User: I want to learn what makes a binder better against hemerythrin from Noviherbaspirillum. The binder is a 93-residue minibinder, and these are the starting sequences.
Target, hemerythrin: MSTLVWSPQMELGIPGMDSAHQAFFAELAHIAAAPDDQFGALFFLLIAKLERDFEEEEELMERIDFPALNSHREQHARVLSGLHHVVPHVMNGNIGIGRHAIELLQEWFLFHLTTMDLALAVALDMNPGRGDLAASPTISPKPEPPQNRAAG
Starting binder: MTEKEKARKELNEAIEELDKFLDEKEKLLKKSVEEFKKNIPEVREEFFKFKAVVMKIAAKGLFDQEELQKLIKILNRVATLIQDATEKLLYNQ

Predicted complex (target, then binder):
């Protein structure tokens, strides 16, 4: 239906988090606009990226004993399960179901980031010394690049 | 009323308003996921009104731990509503 684009209303006021969220919405927009013959590969890669990013986020929340960790894990597992349900249909040539899933994921992601990370952003504002956690965005990116430096 | 007391009242009123809105949308989702889907833009706009209140209070340094816990609960409720709708729409295809 409609394509969501990043807007200032989605900002949480934590530059690292806002940058990561903006980049992920750009990735979703890229996949949504992809030609049919590229869509399946991009869809599969997106799911793999989400699995890695969610795992990293959960590990971070665990390290800081964040009180919403369990509900976060549950939501991650539920959305991934839904996407995995869609994968065989996309692989079998039903691109339309995949595009529907991407539209839904845009709305899901908007709410997931701005609800779950909003609580974190408020907690950070209450305790400014927690700025050492700013390298810990909710979904992606990877601020510590040892995986990205595996150019070998 | 102090600035902190005004912020607490504003937050509580915003939470009450969002709770009532969510009551309606949760009932709508149970009746018809397709009608709920048409309402997602409205859910987004009502949530962003709530988020703006939260961001204003946070920027002034006026949150306390009790208010943070209330915030976590209502934010989880929003996320869960969207999650439930997303699943119904994914599996309905």
């Amino acid at each position: 239906m409609s394509t969501l684009v990043w807007s200032p209303q989605m900002e949480l006021g934590i530059p690292g988090m806002d940058s990561a969220h903006q980049a992920f919405f750009a990735e979703l927009a890229h996949i949504a606009a992809a030609p049919d013959d590229q869509f399946g590969a991009l869809f599969f890669l997106l799911i793999a990226k989400l699995e890695r990013d969610f795992e990293e986020e959960e590990e971070l929340m665990e390290r800081i004993d964040f009180p919403a960790l369990n509900s976060h894990r549950e939501q991650h597992a539920r959305v991934l399960s839904g996407l995995h349900h869609v994968v065989p249909h996309v692989m079998n040539g039903n691109i339309g179901i995949g595009r529907h899933a991407i539209e839904l994921l845009q709305e899901w992601f908007l709410f997931h980031l701005t609800t779950m990370d909003l609580a974190l952003a408020v907690a950070l504002d209450m305790n400014p010394g927690r700025g050492d956690l700013a390298a810990s965005p909710t979904i992606s990116p990877k601020p510590e690049p040892p995986q990205n430096r595996a150019a070998g | 009323m102090t600035e902190k007391e005004k912020a607490r009242k504003e937050l509580n009123e915003a939470i009450e308003e969002l709770d009532k809105f969510l009551d309606e949308k949760e009932k709508l989702l149970k009746k018809s996921v397709e009608e709920f889907k048409k309402n997602i833009p409205e859910v987004r706009e009502e949530f962003f009104k709530f988020k703006a209140v939260v961001m204003k209070i946070a920027a002034k340094g006026l949150f306390d731990q009790e208010e943070l816990q209330k915030l976590i609960k209502i934010l989880n409720r929003v996320a869960t509503l969207i999650q439930d709708a997303t699943e119904k729409l994914l599996y309905n295809q």
How does the starting design sit on the target?

Reply: Two binder helices, the second and third, lie across a mostly helical face of the target, which may be one domain of a longer protein. Everything here, poses and changes in binding alike, is computed; nothing was measured.

In the model, the centre is greasy. The binder's Val43 and Phe47 cover the target's Phe111, Leu75 rests on Thr115, Leu118 and Ala119, and Leu68 and Leu71 reach Val122. At one end, the binder's Leu90 fits among the target's Gly82, Val86, Ala101 and Leu104. Charges frame this: the binder's Arg44 pairs with the target's Glu107, and its Asp84 and Glu87 with the target's Arg78. The binder's Lys51 hydrogen-bonds to the backbone of the target's Gln9 and Glu11. This design is the first parent.

User: Take a mutant with two mutations, K51A in helix 2 and L90A in helix 3. How is the thermodynamic favourability of binding affected?

Reply: It is predicted to go down, so the parent stays as it is. Lys51 hydrogen-bonds to the backbone of the target's Gln9 and Glu11 and lies along Met10, Thr114 and Leu118; Ala51 keeps only slight contact with Leu118. Leu90 fills a spot among the target's Gly82, Val86, Ala101 and Leu104, while Ala90 just grazes His100 and Leu104. The likely reason is that alanine is too small to replace either side chain, but the pair can't say which loss matters more.

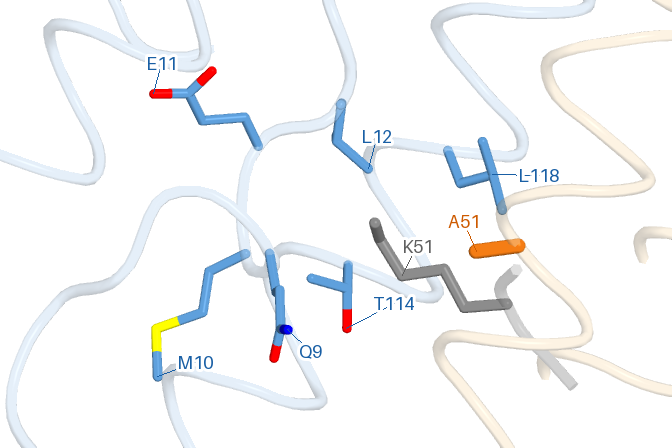
K51A in close-up, with the old side chain in gray, the new one in orange and the target's Gln9, Met10, Glu11, Leu12, Thr114 and Leu118 in blue. Here and below, any dashes link polar atoms that lie close in one sampled model; some don't hold up in repeat predictions, and the text doesn't count them.

User: Next, E87D in helix 3, which shortens an acid by one carbon. State how the substitution alters the interaction between the binder and the target.

Reply: The interaction is predicted to be left essentially unaltered, and the parent is kept. Glu87 forms a salt bridge with the target's Arg78 and lies against it. Asp87 keeps the salt bridge but loses some of that contact. The retained charge probably explains the small effect, even though the backbone hydrogen bond from the binder's Leu89 to the target's His100 also disappears.

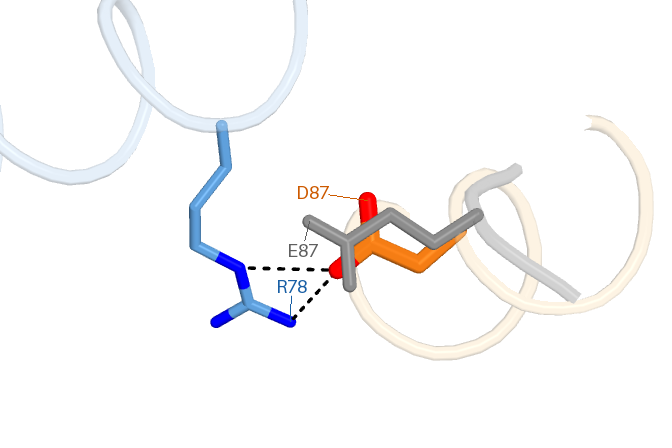
E87D beside the target's Arg78.

User: One position back, T86I trades a small polar side chain for a larger greasy one. Is the variant a weaker or stronger partner for the target?

Reply: Apparently neither, by prediction, and the parent doesn't change. Thr86 touches the target's Trp108; Ile86 touches Trp108 and adds Leu104 and Glu107. More contact doesn't bring a better predicted result, and the contacts don't show why.

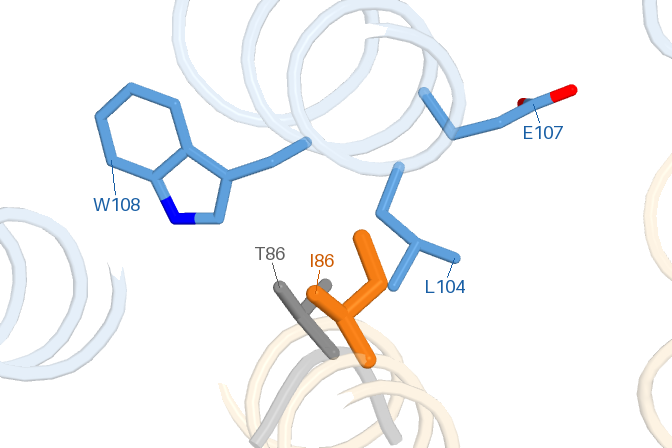
T86I with the target's Leu104, Glu107 and Trp108.

User: What about T80V together with L89I, both in helix 3? How is the favourability of binding affected?

Reply: It is predicted to be about the same, so neither mutation is carried forward. Residue 80 has only a marginal contact with the target's Gln75, as threonine or as valine. At 89, leucine and isoleucine both rest on the target's Leu104, though the backbone hydrogen bond from residue 89 to His100 is lost. Both swaps nearly preserve size, which fits the flat result.

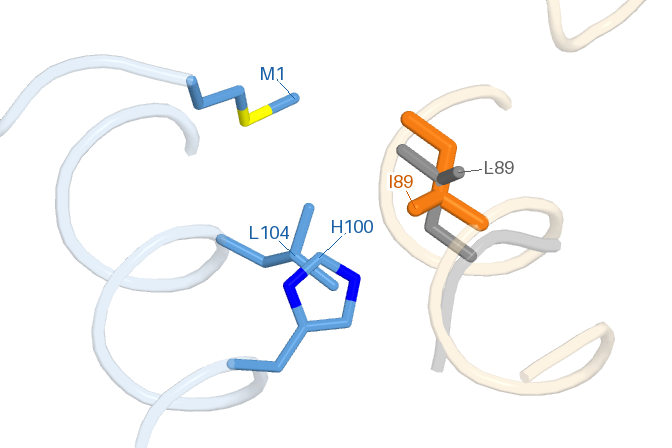
L89I with the target's Met1, His100 and Leu104.

User: Now A58R, near the end of helix 2, with L75F, in the middle of helix 3. State how this pair alters the interaction.

Reply: The interaction is predicted to be enhanced, and the double mutant becomes the new parent. Ala58 scarcely meets the target's Val122 and Asp125. Arg58 forms a salt bridge with Asp125, hydrogen-bonds to the backbone of Leu12, and lies along Ala121 and Val122. Phe75 covers the same three residues as Leu75 did: the target's Thr115, Leu118 and Ala119. The new contacts are mostly arginine's, so it may contribute much of the gain, but the two mutations arrive together and their shares remain unknown.

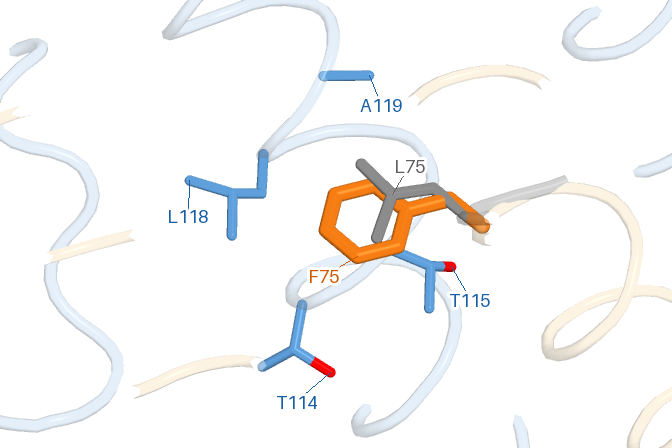
L75F with the target's Thr114, Thr115, Leu118 and Ala119.

User: On that parent, consider T86D with Q93P, the last residue of the chain. Is this mutant a weaker or stronger partner?

Reply: Neither, as far as the prediction can tell, and the parent stands. Residue 86 rests on the target's Leu104 both as threonine and as aspartate. Gln93 touches the target's Ile97 and His100, whereas Pro93 has no lasting contact. The chain's end seems to contribute little, though a small effect at one site could hide one at the other.

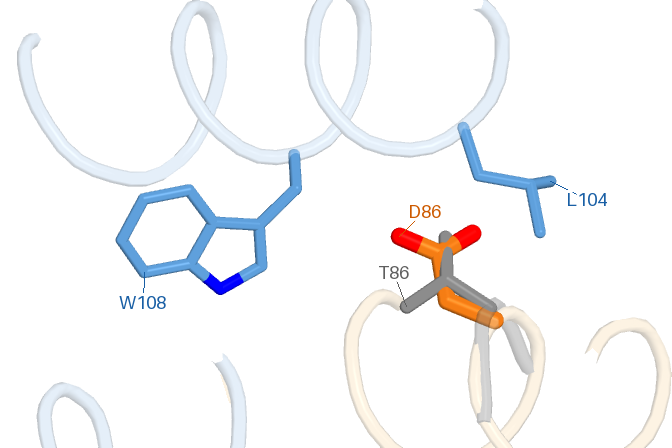
T86D with the target's Leu104 and Trp108.

User: Then V54E in helix 2 with L71V in helix 3. What happens to the favourability of binding?

Reply: It is predicted to go down, and the parent is retained. Val54 lies against the target's Leu118, but Glu54 hardly meets it. Leu71 rests on Val122, while the shorter Val71 loses that contact and only brushes Leu118. Nearby, Lys51 loses its hydrogen bond to the backbone of Gln9, and Arg58 loses its own to the backbone of Leu12. A charged group facing a greasy leucine is a plausible cause, but the shortened residue 71 may share the blame. New contacts from the binder's Val33 and Phe36, with His100, Leu104 and Glu107, don't make up for it.

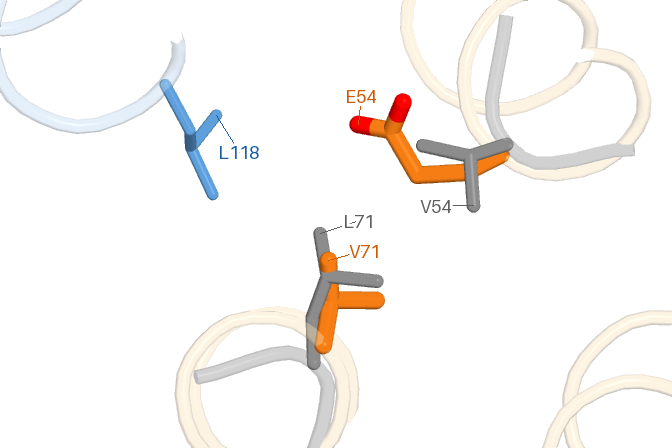
V54E and L71V at the target's Leu118, with the old binder laid onto the new pose.

User: F47V, also in helix 2, replaces a large aromatic ring with a small branched side chain. How does that substitution alter the interaction?

Reply: It is predicted to enhance it, and F47V joins A58R and L75F in the new parent. Phe47 covers the target's Phe111, Thr114 and Thr115; Val47 keeps only Phe111. Around it, the binder's Ile40 shifts from Glu107 to Phe111, and Phe48 gains contact with Gln9. A smaller side chain may let its neighbours settle better, but other contacts weaken, including Arg58 with Asp125, so the contacts alone don't fully explain the gain. Because this mutation is made alone, the improvement does belong to it.

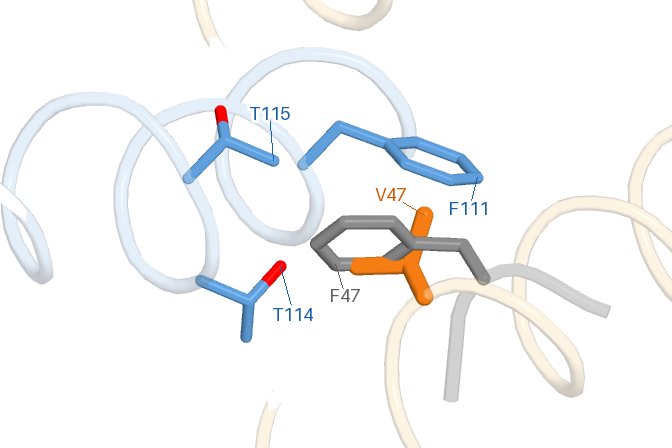
F47V with the target's Phe111, Thr114 and Thr115.

User: With Val47 in place, try F75R and D84S, both in helix 3. Is the result a weaker or stronger partner?

Reply: Apparently neither, according to the prediction, so the parent keeps Phe75 and Asp84. Arg75 gives up Leu118 but reaches widely: it touches the target's Phe66, Thr115, Met116 and Ala119, and hydrogen-bonds to Ser71, His72 and the backbone of Ala68 and Met116. Meanwhile Ser84, which is uncharged, can't keep Asp84's salt bridge with Arg78. The gains at one site may offset the loss at the other, but the pair can't prove it.

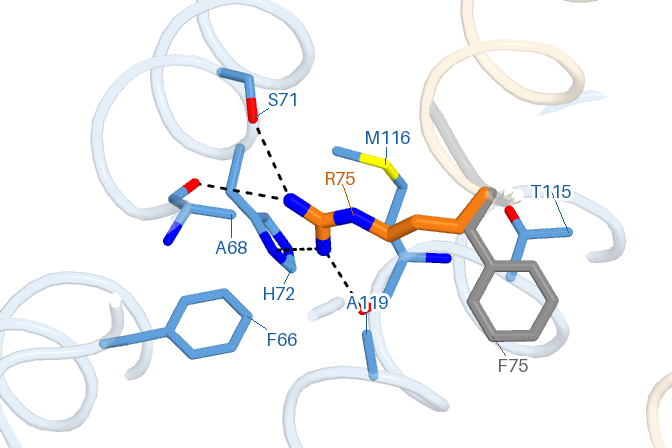
F75R with the target's Phe66, Ala68, Ser71, His72, Thr115, Met116 and Ala119.

User: Position 75 again, alone this time: F75A cuts the ring back to a methyl group. How is the favourability of binding affected?

Reply: It is predicted to be essentially unaffected, and the parent keeps its phenylalanine. Phe75 rests on the target's Thr115, Leu118 and Ala119, and Ala75 retains only Thr115. The binder's Leu71 picks up Ala119 and its Ile72 picks up Phe66, which may compensate. For this parent, then, the large ring doesn't look essential.

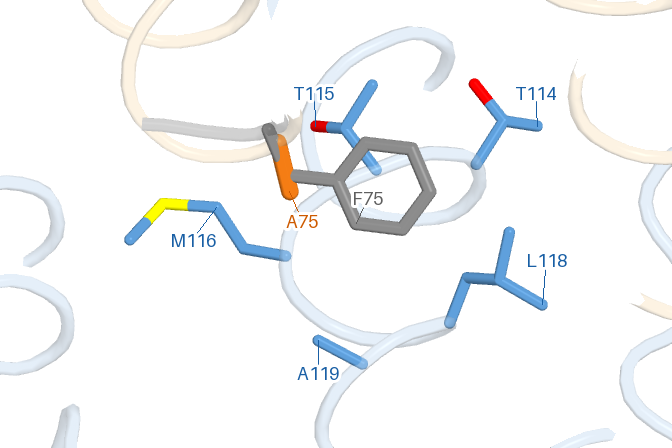
F75A with the target's Thr114, Thr115, Met116, Leu118 and Ala119.

User: Consider V43F in helix 2 and N76L in helix 3. State how they alter the interaction.

Reply: They leave it about as it was, by prediction, and the parent is unchanged. Residue 43 lies against the target's Phe111 either way. Asn76 hydrogen-bonds to Ser71; Leu76 can't do so through its side chain, but rests on Ser71 and Met116 instead. Polar contact is probably being traded for greasy contact, while the binder's Arg44 loses its touch on Phe111 and Gln83 its touch on Gln75.

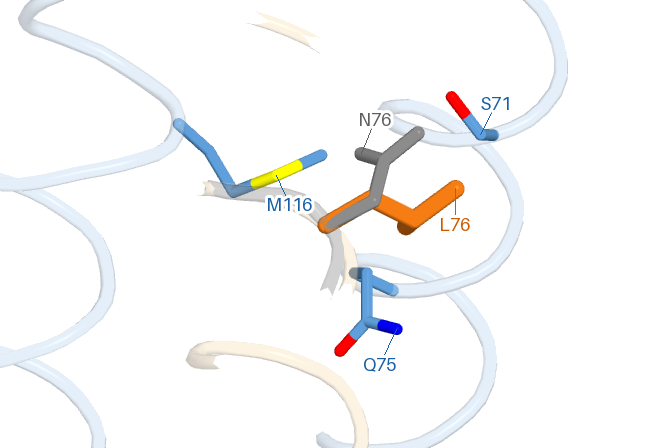
N76L with the target's Ser71, Gln75 and Met116.

User: I82V, in helix 3, trims one carbon. Is this mutant a weaker or stronger partner for the target?

Reply: Neither, the prediction suggests, and the parent keeps Ile82. Both side chains lie against the target's Phe111, and no other contact changes. Two greasy, branched residues of similar size seem interchangeable here.

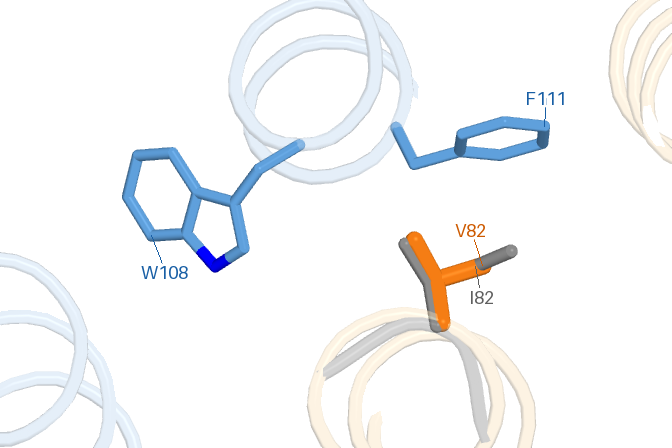
I82V with the target's Trp108 and Phe111.

User: Back to position 87, now with E87Q, which removes the charge but keeps the length. What does that do to the favourability of binding?

Reply: It is predicted to stay about the same, so the parent still carries Glu87. The salt bridge with the target's Arg78 becomes a hydrogen bond to that same residue. The polar link survives without the charge, which may be enough here.

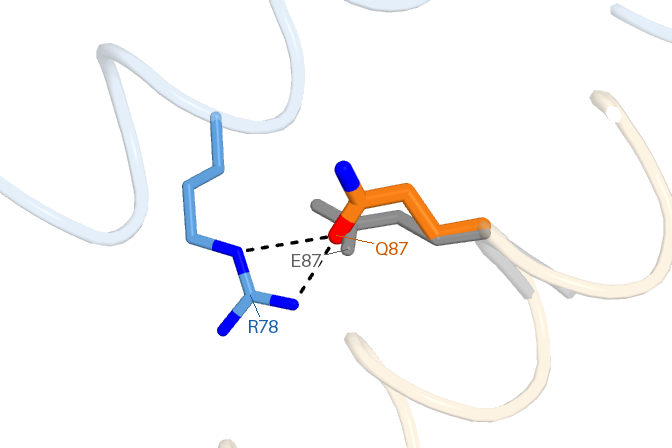
E87Q with the target's Arg78.

User: And E87R, which reverses the charge at that position? How does the interaction change?

Reply: It doesn't change appreciably in the prediction, and the parent remains. Arg87 sits close to the target's Arg78, a like charge that should be unfavourable. However, its side chain hydrogen-bonds to Arg78's backbone, and the binder's Gln83 gains a hydrogen bond to Gln75. These may offset the repulsion.

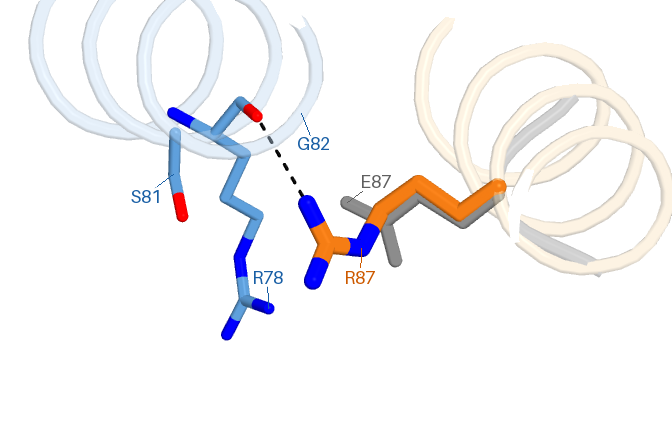
E87R with the target's Arg78, Ser81 and Gly82.

User: Now R58A with F75L, which puts the starting residues back at both positions while keeping Val47. Weaker or stronger?

Reply: Apparently neither, by prediction, and the parent keeps Arg58 and Phe75. Ala58 gives up the salt bridge with the target's Asp125 and the hydrogen bond to Leu12's backbone. Leu75 covers Thr115, Leu118 and Ala119 just as Phe75 does. Elsewhere Val47 gains Thr114, Met55 gains Leu118 and Phe63 gains Met126, which may make up the difference. So the pair that helps beside Phe47 shows no clear advantage beside Val47.

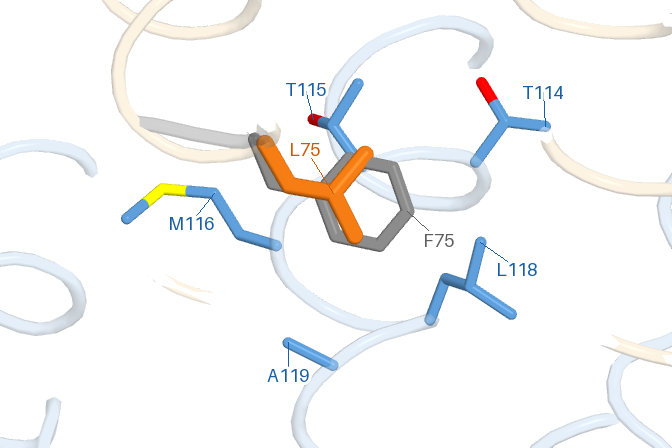
F75L with the target's Thr114, Thr115, Met116, Leu118 and Ala119.

User: What of F75H with T86V? How is the favourability of binding affected?

Reply: It is predicted to hold steady, and neither mutation is kept. His75 loses the target's Ala119 but stays on Thr115 and Leu118, and hydrogen-bonds to Thr115's backbone. Val86 rests more firmly on Leu104 than Thr86, which only skims Leu104 and Trp108. Histidine is both aromatic and polar, so it can plausibly exchange some greasy contact for a hydrogen bond.

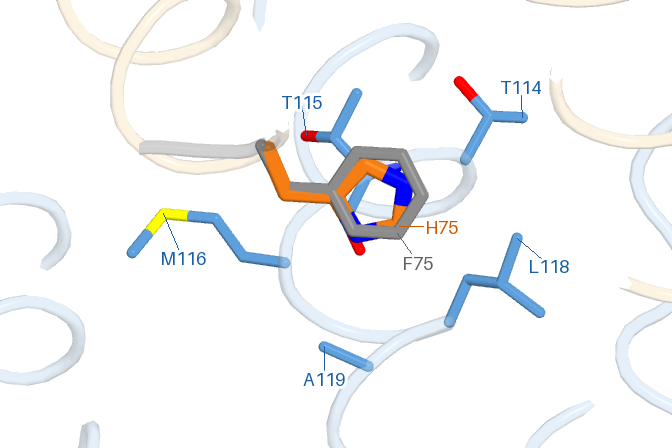
F75H with the target's Thr114, Thr115, Met116, Leu118 and Ala119.

User: K51M returns to the lysine in helix 2, paired with Q83E in helix 3. How do they alter the interaction?

Reply: The prediction shows no real alteration, and the parent keeps Lys51 and Gln83. Met51 loses the hydrogen bonds to the backbone of the target's Gln9 and Glu11, but still covers Thr114 and Leu118. Glu83 leaves Gln75, stays against Arg78 and hydrogen-bonds to Trp108. Methionine's long, greasy side chain may preserve enough of lysine's contact, though Glu83 could be helping.

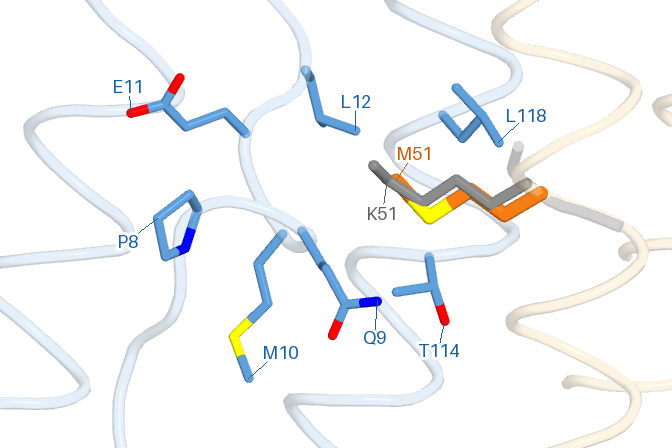
K51M with the target's Pro8, Gln9, Met10, Glu11, Leu12, Thr114 and Leu118.

User: Y91R, near the end of helix 3, swaps an aromatic ring for a positive charge. Is that variant a weaker or stronger partner?

Reply: Neither, it is predicted, so the parent keeps Tyr91. The tyrosine rests on the target's His85, while Arg91 makes no steady contact, and Leu90 loses its touch on Val86. This edge contact seems to count for little.

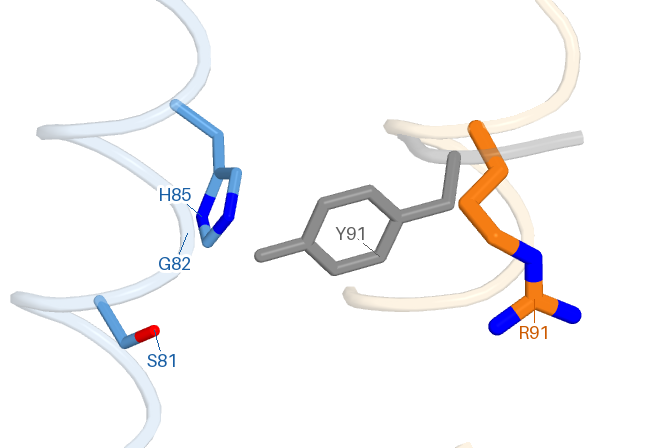
Y91R with the target's Ser81, Gly82 and His85.

User: Which design is the overall best, then, and how does it compare with the start?

Reply: It is the parent carrying F47V, A58R and L75F. It is predicted to bind far better than the starting design, and its modelled interface is confident, though whether it really binds is unknown.
Final binder: MTEKEKARKELNEAIEELDKFLDEKEKLLKKSVEEFKKNIPEVREEVFKFKAVVMKIRAKGLFDQEELQKLIKIFNRVATLIQDATEKLLYNQ

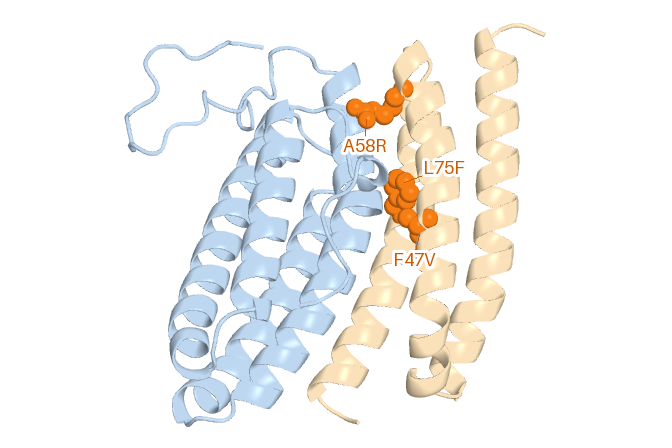
The whole final complex, with the target in pale blue, the binder in pale orange and the side chains that differ from the start as orange spheres.

User: So what does this target want from a binder?

Reply: The predictions favor a greasy core with polar contacts around it. On the binder, positions 43, 47 and 82 face the target's Phe111 and suit greasy side chains. At 47, a small valine is favored over phenylalanine, the clearest single lesson; at 82, isoleucine and valine do equally well.

Positions 54 and 71 face Leu118 and Val122. Keep them greasy, and avoid combining an acid at 54 with a shortened residue at 71. Positions 51 and 90 appear to need reach: cutting both to alanine is unfavorable, while methionine at 51 is tolerated alongside Q83E. That hints that length matters more at 51 than charge, without proving it.

At 58, an arginine can pair with Asp125 and reach Leu12's backbone. It arrives in a helpful pair with Phe75, yet reverting both costs nothing clear once Val47 is present, so neither is a firm requirement. Position 75 is permissive, accepting phenylalanine or alanine and, in paired mutants, leucine, histidine or arginine.

Near Arg78, an acid at 87 is reasonable but not demanded, since glutamine and even arginine fare about the same. Positions 86 and 91 also tolerate change. Above all, don't judge by contact count: F47V gives up contacts of its own and is still predicted to improve binding, while T86I adds them and gains nothing.